Biochemist: The target is a bacterial alanine acetyltransferase.

Its sequence is: MRALRADDEAAFLEACRDSTALHHPWVSPPTDREGFAAYLARESASFRLLLVRRREDDALIGVFNLSQIVRGVFRSAYLGYYGFSATTGRGYMHEGMTLLVHHAFLTIGLHRIEANVRPENRASIALVRRSGFEREGYSPNYLFLDGAWRDHERWAIRREIWRPSEDVEVLAAPEEPASGP

The starting minibinder is: SLADWRKGPGGPDANPQFLRHRIRRLLARGGEALARSERAREEFRRDMAEILKDHPPEMAAEFERMLEEAIR

Structure prediction before any mutation:
């Protein structure tokens, strides 16, 4: 897992264009160069954009974002994510989420991460549940998306309920120092 | 909408209603700590200034009103 960067453009845009059916209607990542440049420009102290690739062949697994990061007495952020059609359905997004939660809690120093998930997005709910998130609430008509006011479920993981994986090898772990296998 | 795809998937962070909901919930949890500490308010304002960069200026004014109400 590492920051999305400019030299990922060609692979990212191809993967997004190939994943329209997987993404719609839940998410709309960039599919052109101007959109990608604008996306990268959002990187800041309040917005982190993280790419996961498979170690064996560098295939794109997913993108995770931490947004609206507030520190101090809150130490909290929102979480967004999406996979790609070529690698979906193999448990890689769960491995990526494991990396994200480790990064958020241990590197950024957050206490809490939350995702607001449309109830109809069953794959997303299954992912956050499997990843140790708890459902904290239900928000009727929460956001205007895709032509209507949409209900959302609030899912969160806090440091107190987090069980770090001991033995899971993550396919897109941070780049190792100059020593390795 | 153009705003939706720019924010990134799974996180409705560019939506003004979403930001309003988050501010309310943050202030409900942290209002007392913010009331007691100028340093906590300064840190929170700094973080919110980064978040508000992508929102209309009236959201910044609305945030300040909500903060002042919460710490009264």
């Amino acid at each position: 897992m590492r920051a999305l960067r400019a030299d990922d453009e060609a692979a990212f845009l191809e993967a997004c264009r190939d994943s329209t059916a997987l993404h719609h209607p839940w998410v709309s990542p960039p599919t052109d160069r101007e959109g990608f440049a604008a996306y990268l420009a959002r990187e800041s102290a309040s917005f982190r954009l993280l790419l996961v690739r498979r170690r064996e062949d560098d295939a794109l697994i997913g993108v995770f974002n931490l947004s609206q990061i507030v520190r101090g007495v809150f130490r909290s952020a929102y979480l967004g994510y999406y996979g790609f059609s070529a690698t979906t359905g193999r448990g890689y997004m769960h491995e990526g989420m494991t990396l994200l939660v480790h990064h958020a809690f241990l590197t950024i120093g957050l206490h809490r991460i939350e995702a607001n998930v449309r109830p109809e997005n069953r794959a997303s709910i299954a992912l956050v549940r499997r990843s140790g998130f708890e459902r904290e609430g239900y928000s009727p008509n929460y956001l205007f998306l895709d032509g209507a006011w949409r209900d959302h479920e609030r899912w969160a993981i806090r440091r107190e309920i987090w069980r770090p994986s001991e033995d899971v090898e993550v396919l897109a772990a941070p780049e190792e120092p100059a020593s390795g296998p | 909408s153009l705003a939706d795809w720019r924010k990134g998937p799974g996180g409705p962070d560019a939506n003004p209603q979403f930001l309003r909901h988050r501010i309310r919930r943050l202030l409900a949890r942290g209002g007392e700590a913010l009331a007691r500490s100028e340093r906590a308010r300064e840190e929170f304002r700094r973080d919110m200034a980064e978040i508000l960069k992508d929102h209309p200026p009236e959201m910044a004014a609305e945030f300040e009103r909500m903060l002042e109400e919460a710490i009264r």

Structural biologist: All structures and binding changes here are computed predictions, not laboratory measurements.

Biochemist: Do Q17→M, R22→M, L34→V and F44→Y together make a better or a worse binder?

Structural biologist: A worse one, by prediction. In the binder's first helix, R22 hydrogen-bonds to the backbone of target Q68 and S76. Methionine still lies against target Q68 and Y78 but cannot make those bonds. The other edited positions keep their partners, so I suspect the lost bonds, though no edit is isolated. The starting design remains the parent.

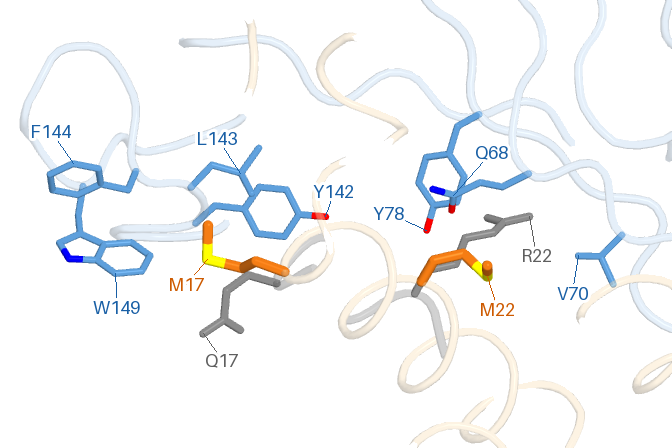
Binder edits R22→M and Q17→M, with old side chains gray, new ones orange, and target residues including Q68, Y78 and W149 blue. Each close-up shows one of several predicted models, with close polar atoms joined by dashes; the discussion ignores those that don't recur across predictions.

Biochemist: Would you expect G8→E, D13→S, H21→F and R25→E to loosen the binder's hold?

Structural biologist: Yes, the modelled hold loosens. Binder E8 gains a salt bridge to target R42, while position 13 trades its own for hydrogen bonds. F21 still touches target Y142. Reversing the charge at binder position 25 gains a bridge to target R154, but sacrifices bonds to target Y78 and E114 and puts two acids together. That exchange may contribute.

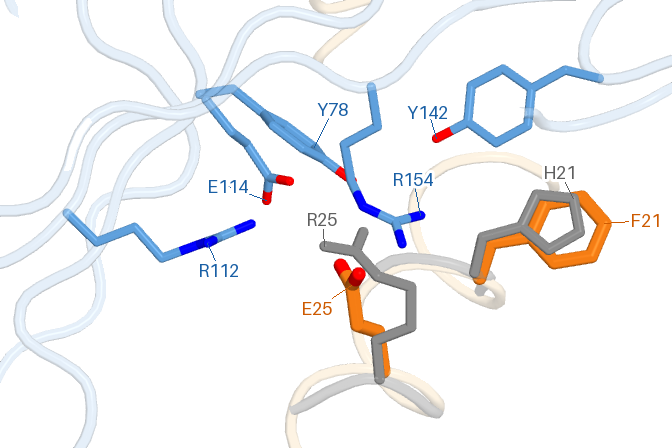
Binder edits R25→E and H21→F beside target Y78, E114, Y142 and R154.

Biochemist: What would you expect from K7→L, G8→R, G10→A and L26→H?

Structural biologist: Expect much weaker binding. This variant cannot be placed reliably on the target, so its contacts are unknown. In the parent, L26 rests against target V70 and F74, a greasy patch that may suit histidine poorly. Replacing two glycines could also strain the binder's loop.

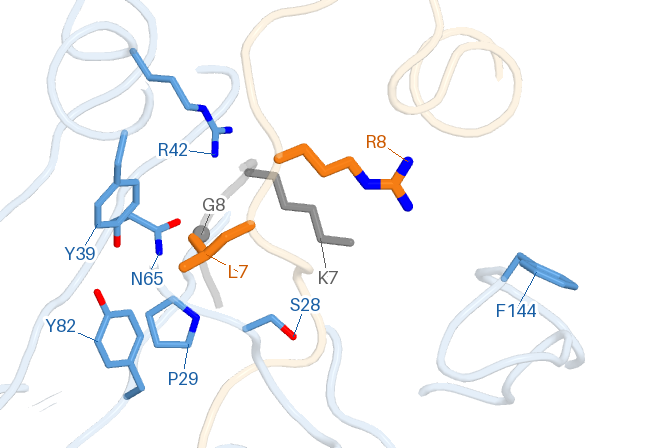
Binder edits K7→L and G8→R, with target residues including S28, Y39 and R42.

Biochemist: Does P12→I weaken or strengthen the grip?

Structural biologist: It strengthens the predicted grip. Proline in the binder's loop only grazes target L143, whereas isoleucine packs against it. The binder also shifts, with its D13 hydrogen-bonding to target S67 and its R22 reaching target A77. Better hydrophobic contact and a freer backbone could both help. This variant becomes the parent.

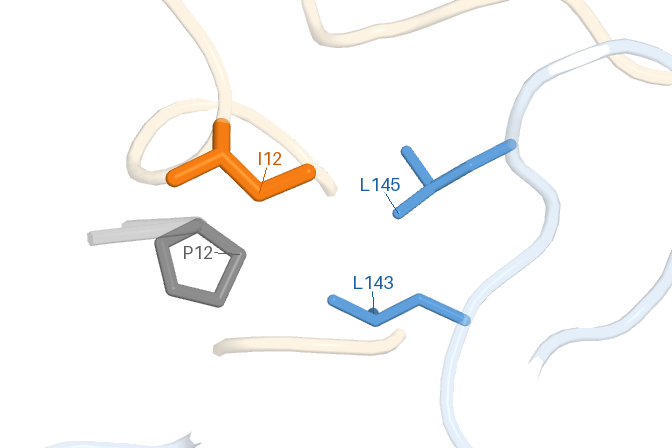
Binder edit P12→I beside target L143 and L145.

Biochemist: R22→F: good idea or bad idea for binding?

Structural biologist: Bad idea; predicted binding drops. The ring keeps contact with target Q68 and Y78, but loses target A77 and the backbone hydrogen bonds that arginine makes. With this edit isolated, I infer that bulk alone is insufficient here and the site favors arginine's long-reaching hydrogen-bond donors.

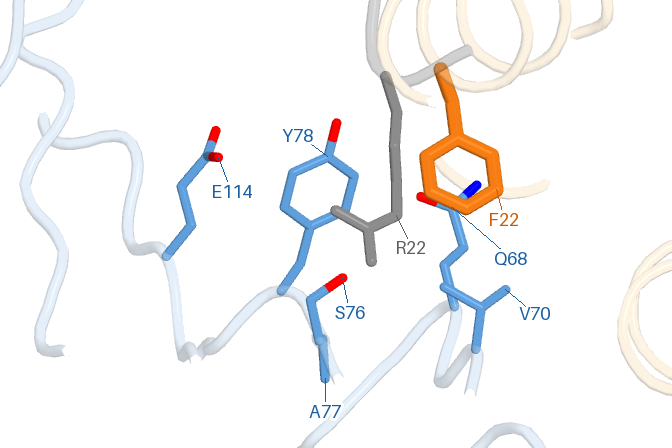
Binder edit R22→F among target Q68, S76, A77 and Y78.

Biochemist: Does R6→E give a better or a worse binder?

Structural biologist: Neither; it is predicted to stay comparable. R6, in the binder's loop, bonds to the backbone of target P25 and pairs with target D146, but also sits near the target's positive R118. Glutamate merely brushes target S28 and L145. Lost attraction and relieved repulsion may cancel. The parent stays.

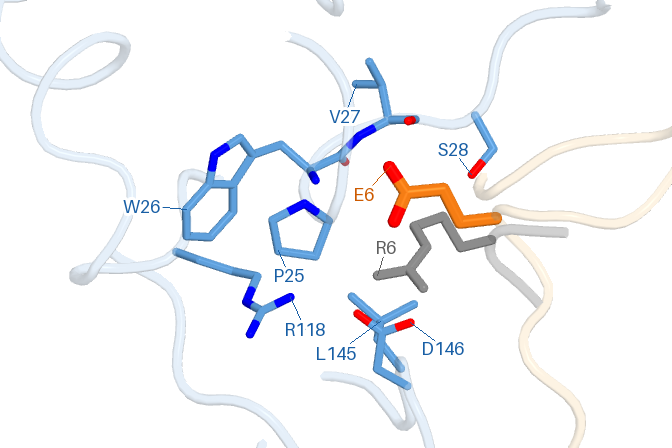
Binder edit R6→E with target P25, S28, R118, L145 and D146.

Biochemist: Would L19→M loosen the hold?

Structural biologist: Yes, it loosens in the prediction. On the first helix, methionine settles against target Q68, which leucine hardly reaches, and binder D13 gains a bond to that glutamine. However, binder H21 loses its hydrogen bond to target Y142, and contacts with target A77 and S46 disappear. A local gain seems to cost fit elsewhere.

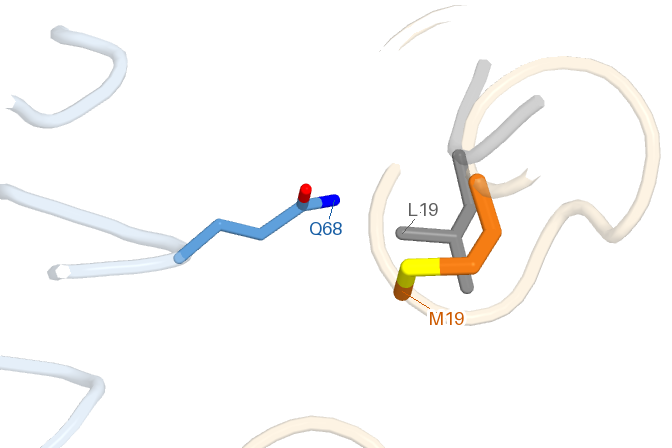
Binder edit L19→M beside target Q68.

Biochemist: What should I expect from R25→V?

Structural biologist: Expect weaker binding, likely. In this parent, R25 lies against target R154 despite their like charges, as the flat ends of arginines can. Valine makes no lasting contact, and binder H21 again loses its bond to target Y142. Reach may matter here, and valine is also less comfortable in a helix.

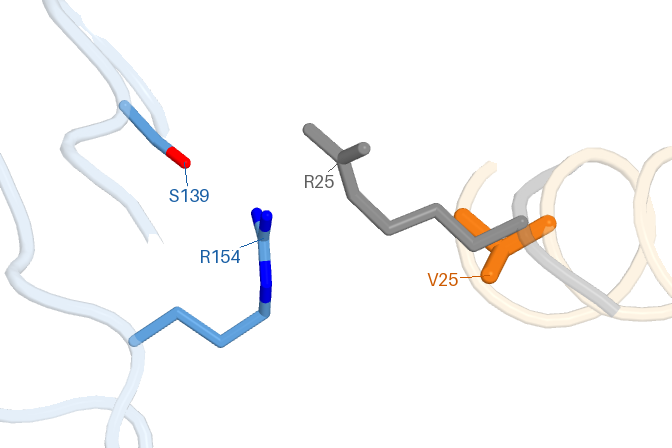
Binder edit R25→V with target S139 and R154.

Biochemist: Do L2→Q, K7→R, R29→Y and L34→F weaken or strengthen the grip?

Structural biologist: They weaken the computed grip greatly. Binder L2 nestles against target F144 and W149, and polar glutamine gives that up. Binder R7 and Y29 touch little or nothing, although F34 adds contact with target V73. The binder shifts, losing interactions with target S67, A77 and R154. No single edit can be blamed.

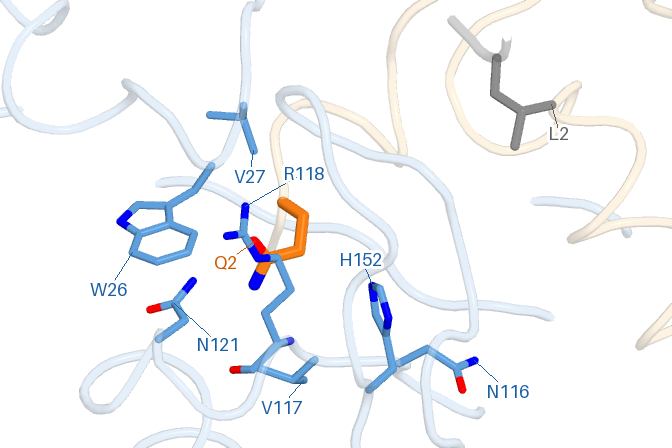
Binder edit L2→Q, with the old binder overlaid on the new pose and target residues including W26, R118 and H152.

Biochemist: Is I51→F a good or a bad idea?

Structural biologist: Bad idea; predicted binding falls sharply. On the binder's second helix, isoleucine touches target Q68, while phenylalanine also reaches target S46, I69 and V70. But neighboring binder E50 loses its hydrogen bond to target S44 and its contact with S46. The ring may be too bulky for the helix to sit well.

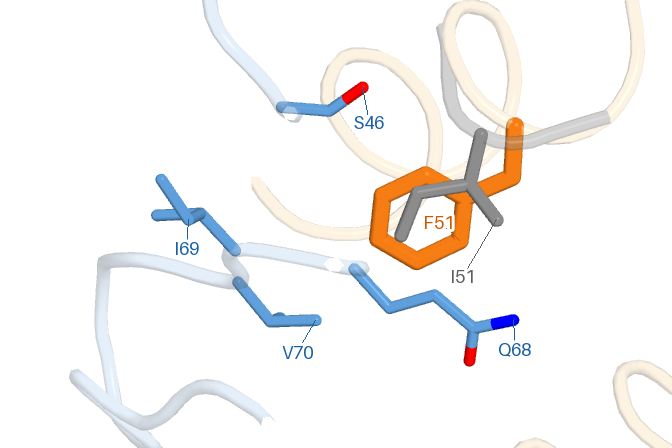
Binder edit I51→F among target S46, Q68, I69 and V70.

Biochemist: Do H21→V, A33→I, L34→F and F44→L make the binder better or worse?

Structural biologist: Far worse, as modelled. Binder V21 cannot reproduce histidine's bond to the backbone of target Y142. Binder F44 covers target V70 and F74, whereas leucine only skims V70. Binder F34 keeps target F74, but I33 barely meets target V73. A new salt bridge from binder D54 to target R42 apparently cannot offset the combined losses.

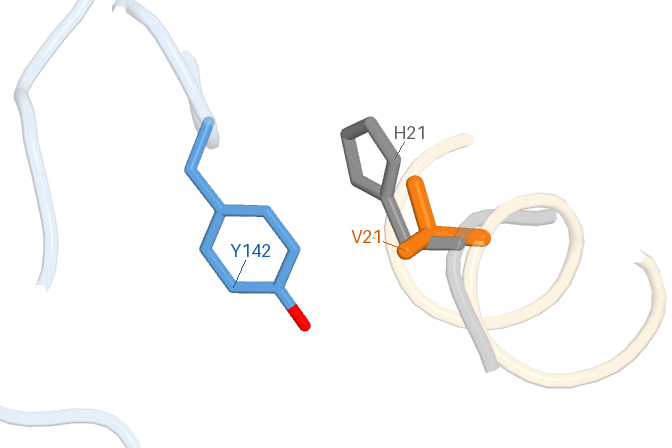
Binder edit H21→V beside target Y142.

Biochemist: Would you expect D54→N to loosen the hold?

Structural biologist: No, the predicted hold tightens. Neither residue at this second-helix position touches the target consistently, so the contacts don't explain it. Removing a negative charge might have an indirect effect. This variant, carrying I12 and N54, becomes the parent.

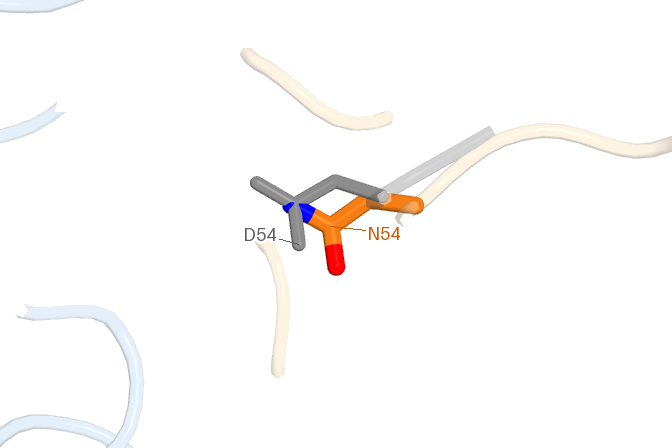
Binder edit D54→N, with no target residue close enough to draw.

Biochemist: What would you expect from D13→E?

Structural biologist: Expect weaker binding, probably. Both acids pair with target R42 and hydrogen-bond to target S67, and glutamate adds packing on that serine. Nothing in those contacts accounts for the decline. Perhaps the extra length fits this parent's loop awkwardly.

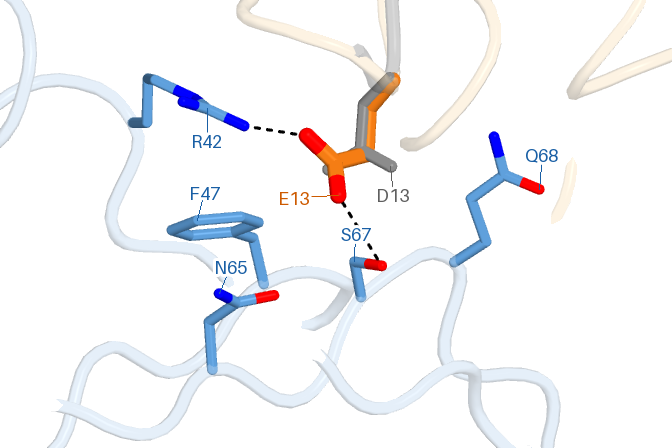
Binder edit D13→E with target R42, S67 and Q68.

Biochemist: Do D13→E, A14→G, R29→A and H55→Y together weaken or strengthen the grip?

Structural biologist: They strengthen it, by prediction. The binder shifts, and its E13 keeps the bridge to target R42, lies against target S67 and Y78, and bonds through its backbone to target Q68. Binder Y55 also bonds to Q68, where histidine has no steady partner. Binder A29 gives up a bond to target S76 but removes a positive charge near target R112. Binder W5, I12 and F18 gain packing too.

Since E13 alone is unfavorable, its setting seems to matter. Binder G14, which makes no stable contact, might let the loop adjust, but that is not isolated. All four edits pass into the new parent.

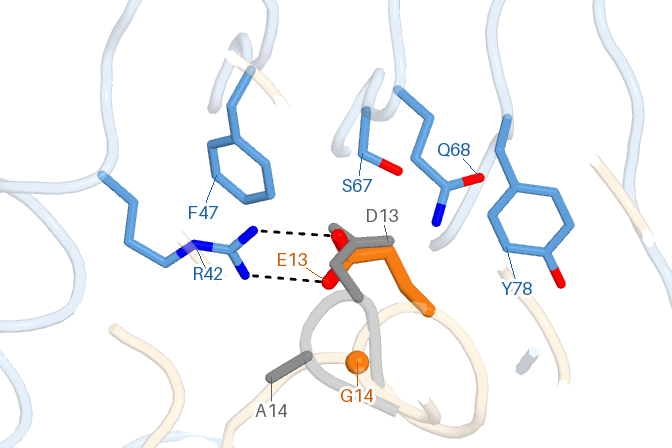
Binder edits D13→E and A14→G with target R42, S67, Q68 and Y78.

Biochemist: R6→Y, G8→H, H21→F and A40→L: good idea or bad?

Structural biologist: Bad idea; computed affinity falls. Binder Y6 and L40 pick up target L145 and V73, but binder W5 and A33 lose those same partners, and H8 adds little. Binder F21 stays against target Y142 without histidine's backbone hydrogen bond. The variant appears to swap packing contacts while losing a polar one.

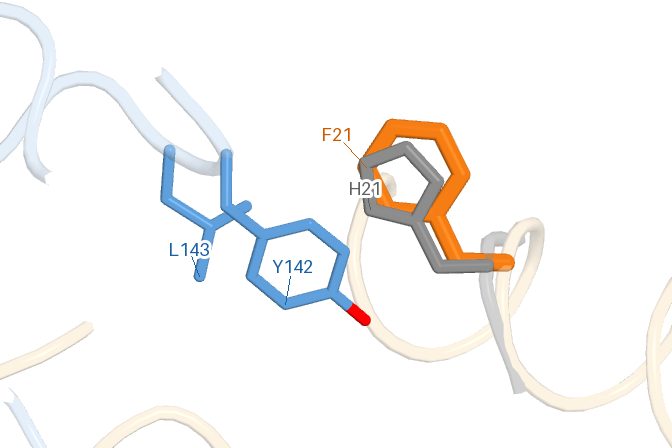
Binder edit H21→F beside target Y142 and L143.

Biochemist: Does R22→H make a better or a worse binder?

Structural biologist: A far worse one, in the prediction. The parent's R22 hydrogen-bonds to target Q68 and S76 and forms a salt bridge with target E114. Histidine, shorter and mostly neutral, loses these and bonds to target Y78 instead. Binder R25 takes up the bridge to E114, apparently without compensating.

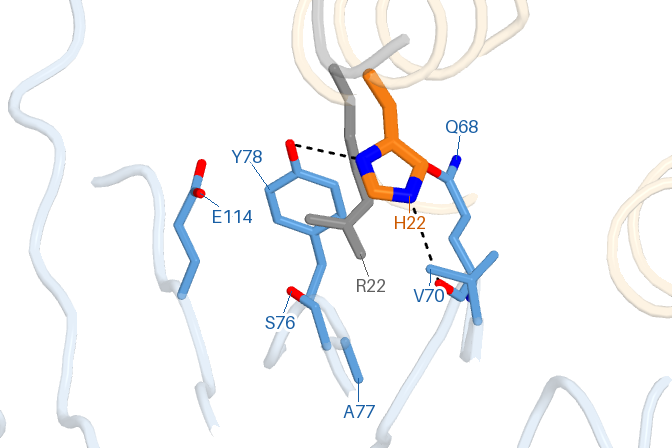
Binder edit R22→H among target Q68, S76, Y78 and E114.

Biochemist: Which design is best overall?

Structural biologist: The one carrying P12→I, D13→E, A14→G, R29→A, D54→N and H55→Y. It is predicted to bind far better than the start, with a confidently modelled interface.

Its sequence is: SLADWRKGPGGIEGNPQFLRHRIRRLLAAGGEALARSERAREEFRRDMAEILKNYPPEMAAEFERMLEEAIR

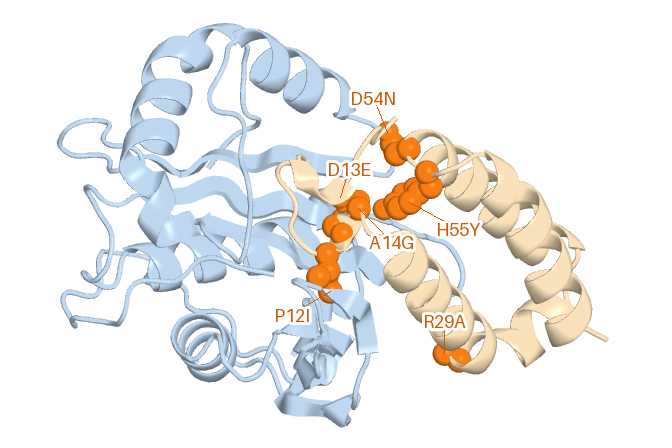
The final complex, with the target pale blue, the binder pale orange and side chains that differ from the start as orange spheres.

Biochemist: What does this target want from a binder?

Structural biologist: The predictions most clearly favor arginine at binder position 22, reaching target Q68, S76 and E114. They also favor hydrophobic isoleucine at 12 against target L143, arginine over valine at 25, and, for unclear reasons, asparagine at 54.

Combined edits give softer support to binder H21 bonding to target Y142, and to hydrophobic binder L26 and F44 covering target V70 and F74. Binder F18 sits among target Y78, Y142 and L143, though no variant tests it. An acid at binder position 13 pairs with target R42, with glutamate favored only in the company of binder G14, A29 and Y55.

The predictions disfavor replacing the binder's R22, putting methionine at 19 or enlarging 51 to phenylalanine. On this surface, extra packing seems a poor trade when it displaces a well-placed hydrogen bond and offers little in return.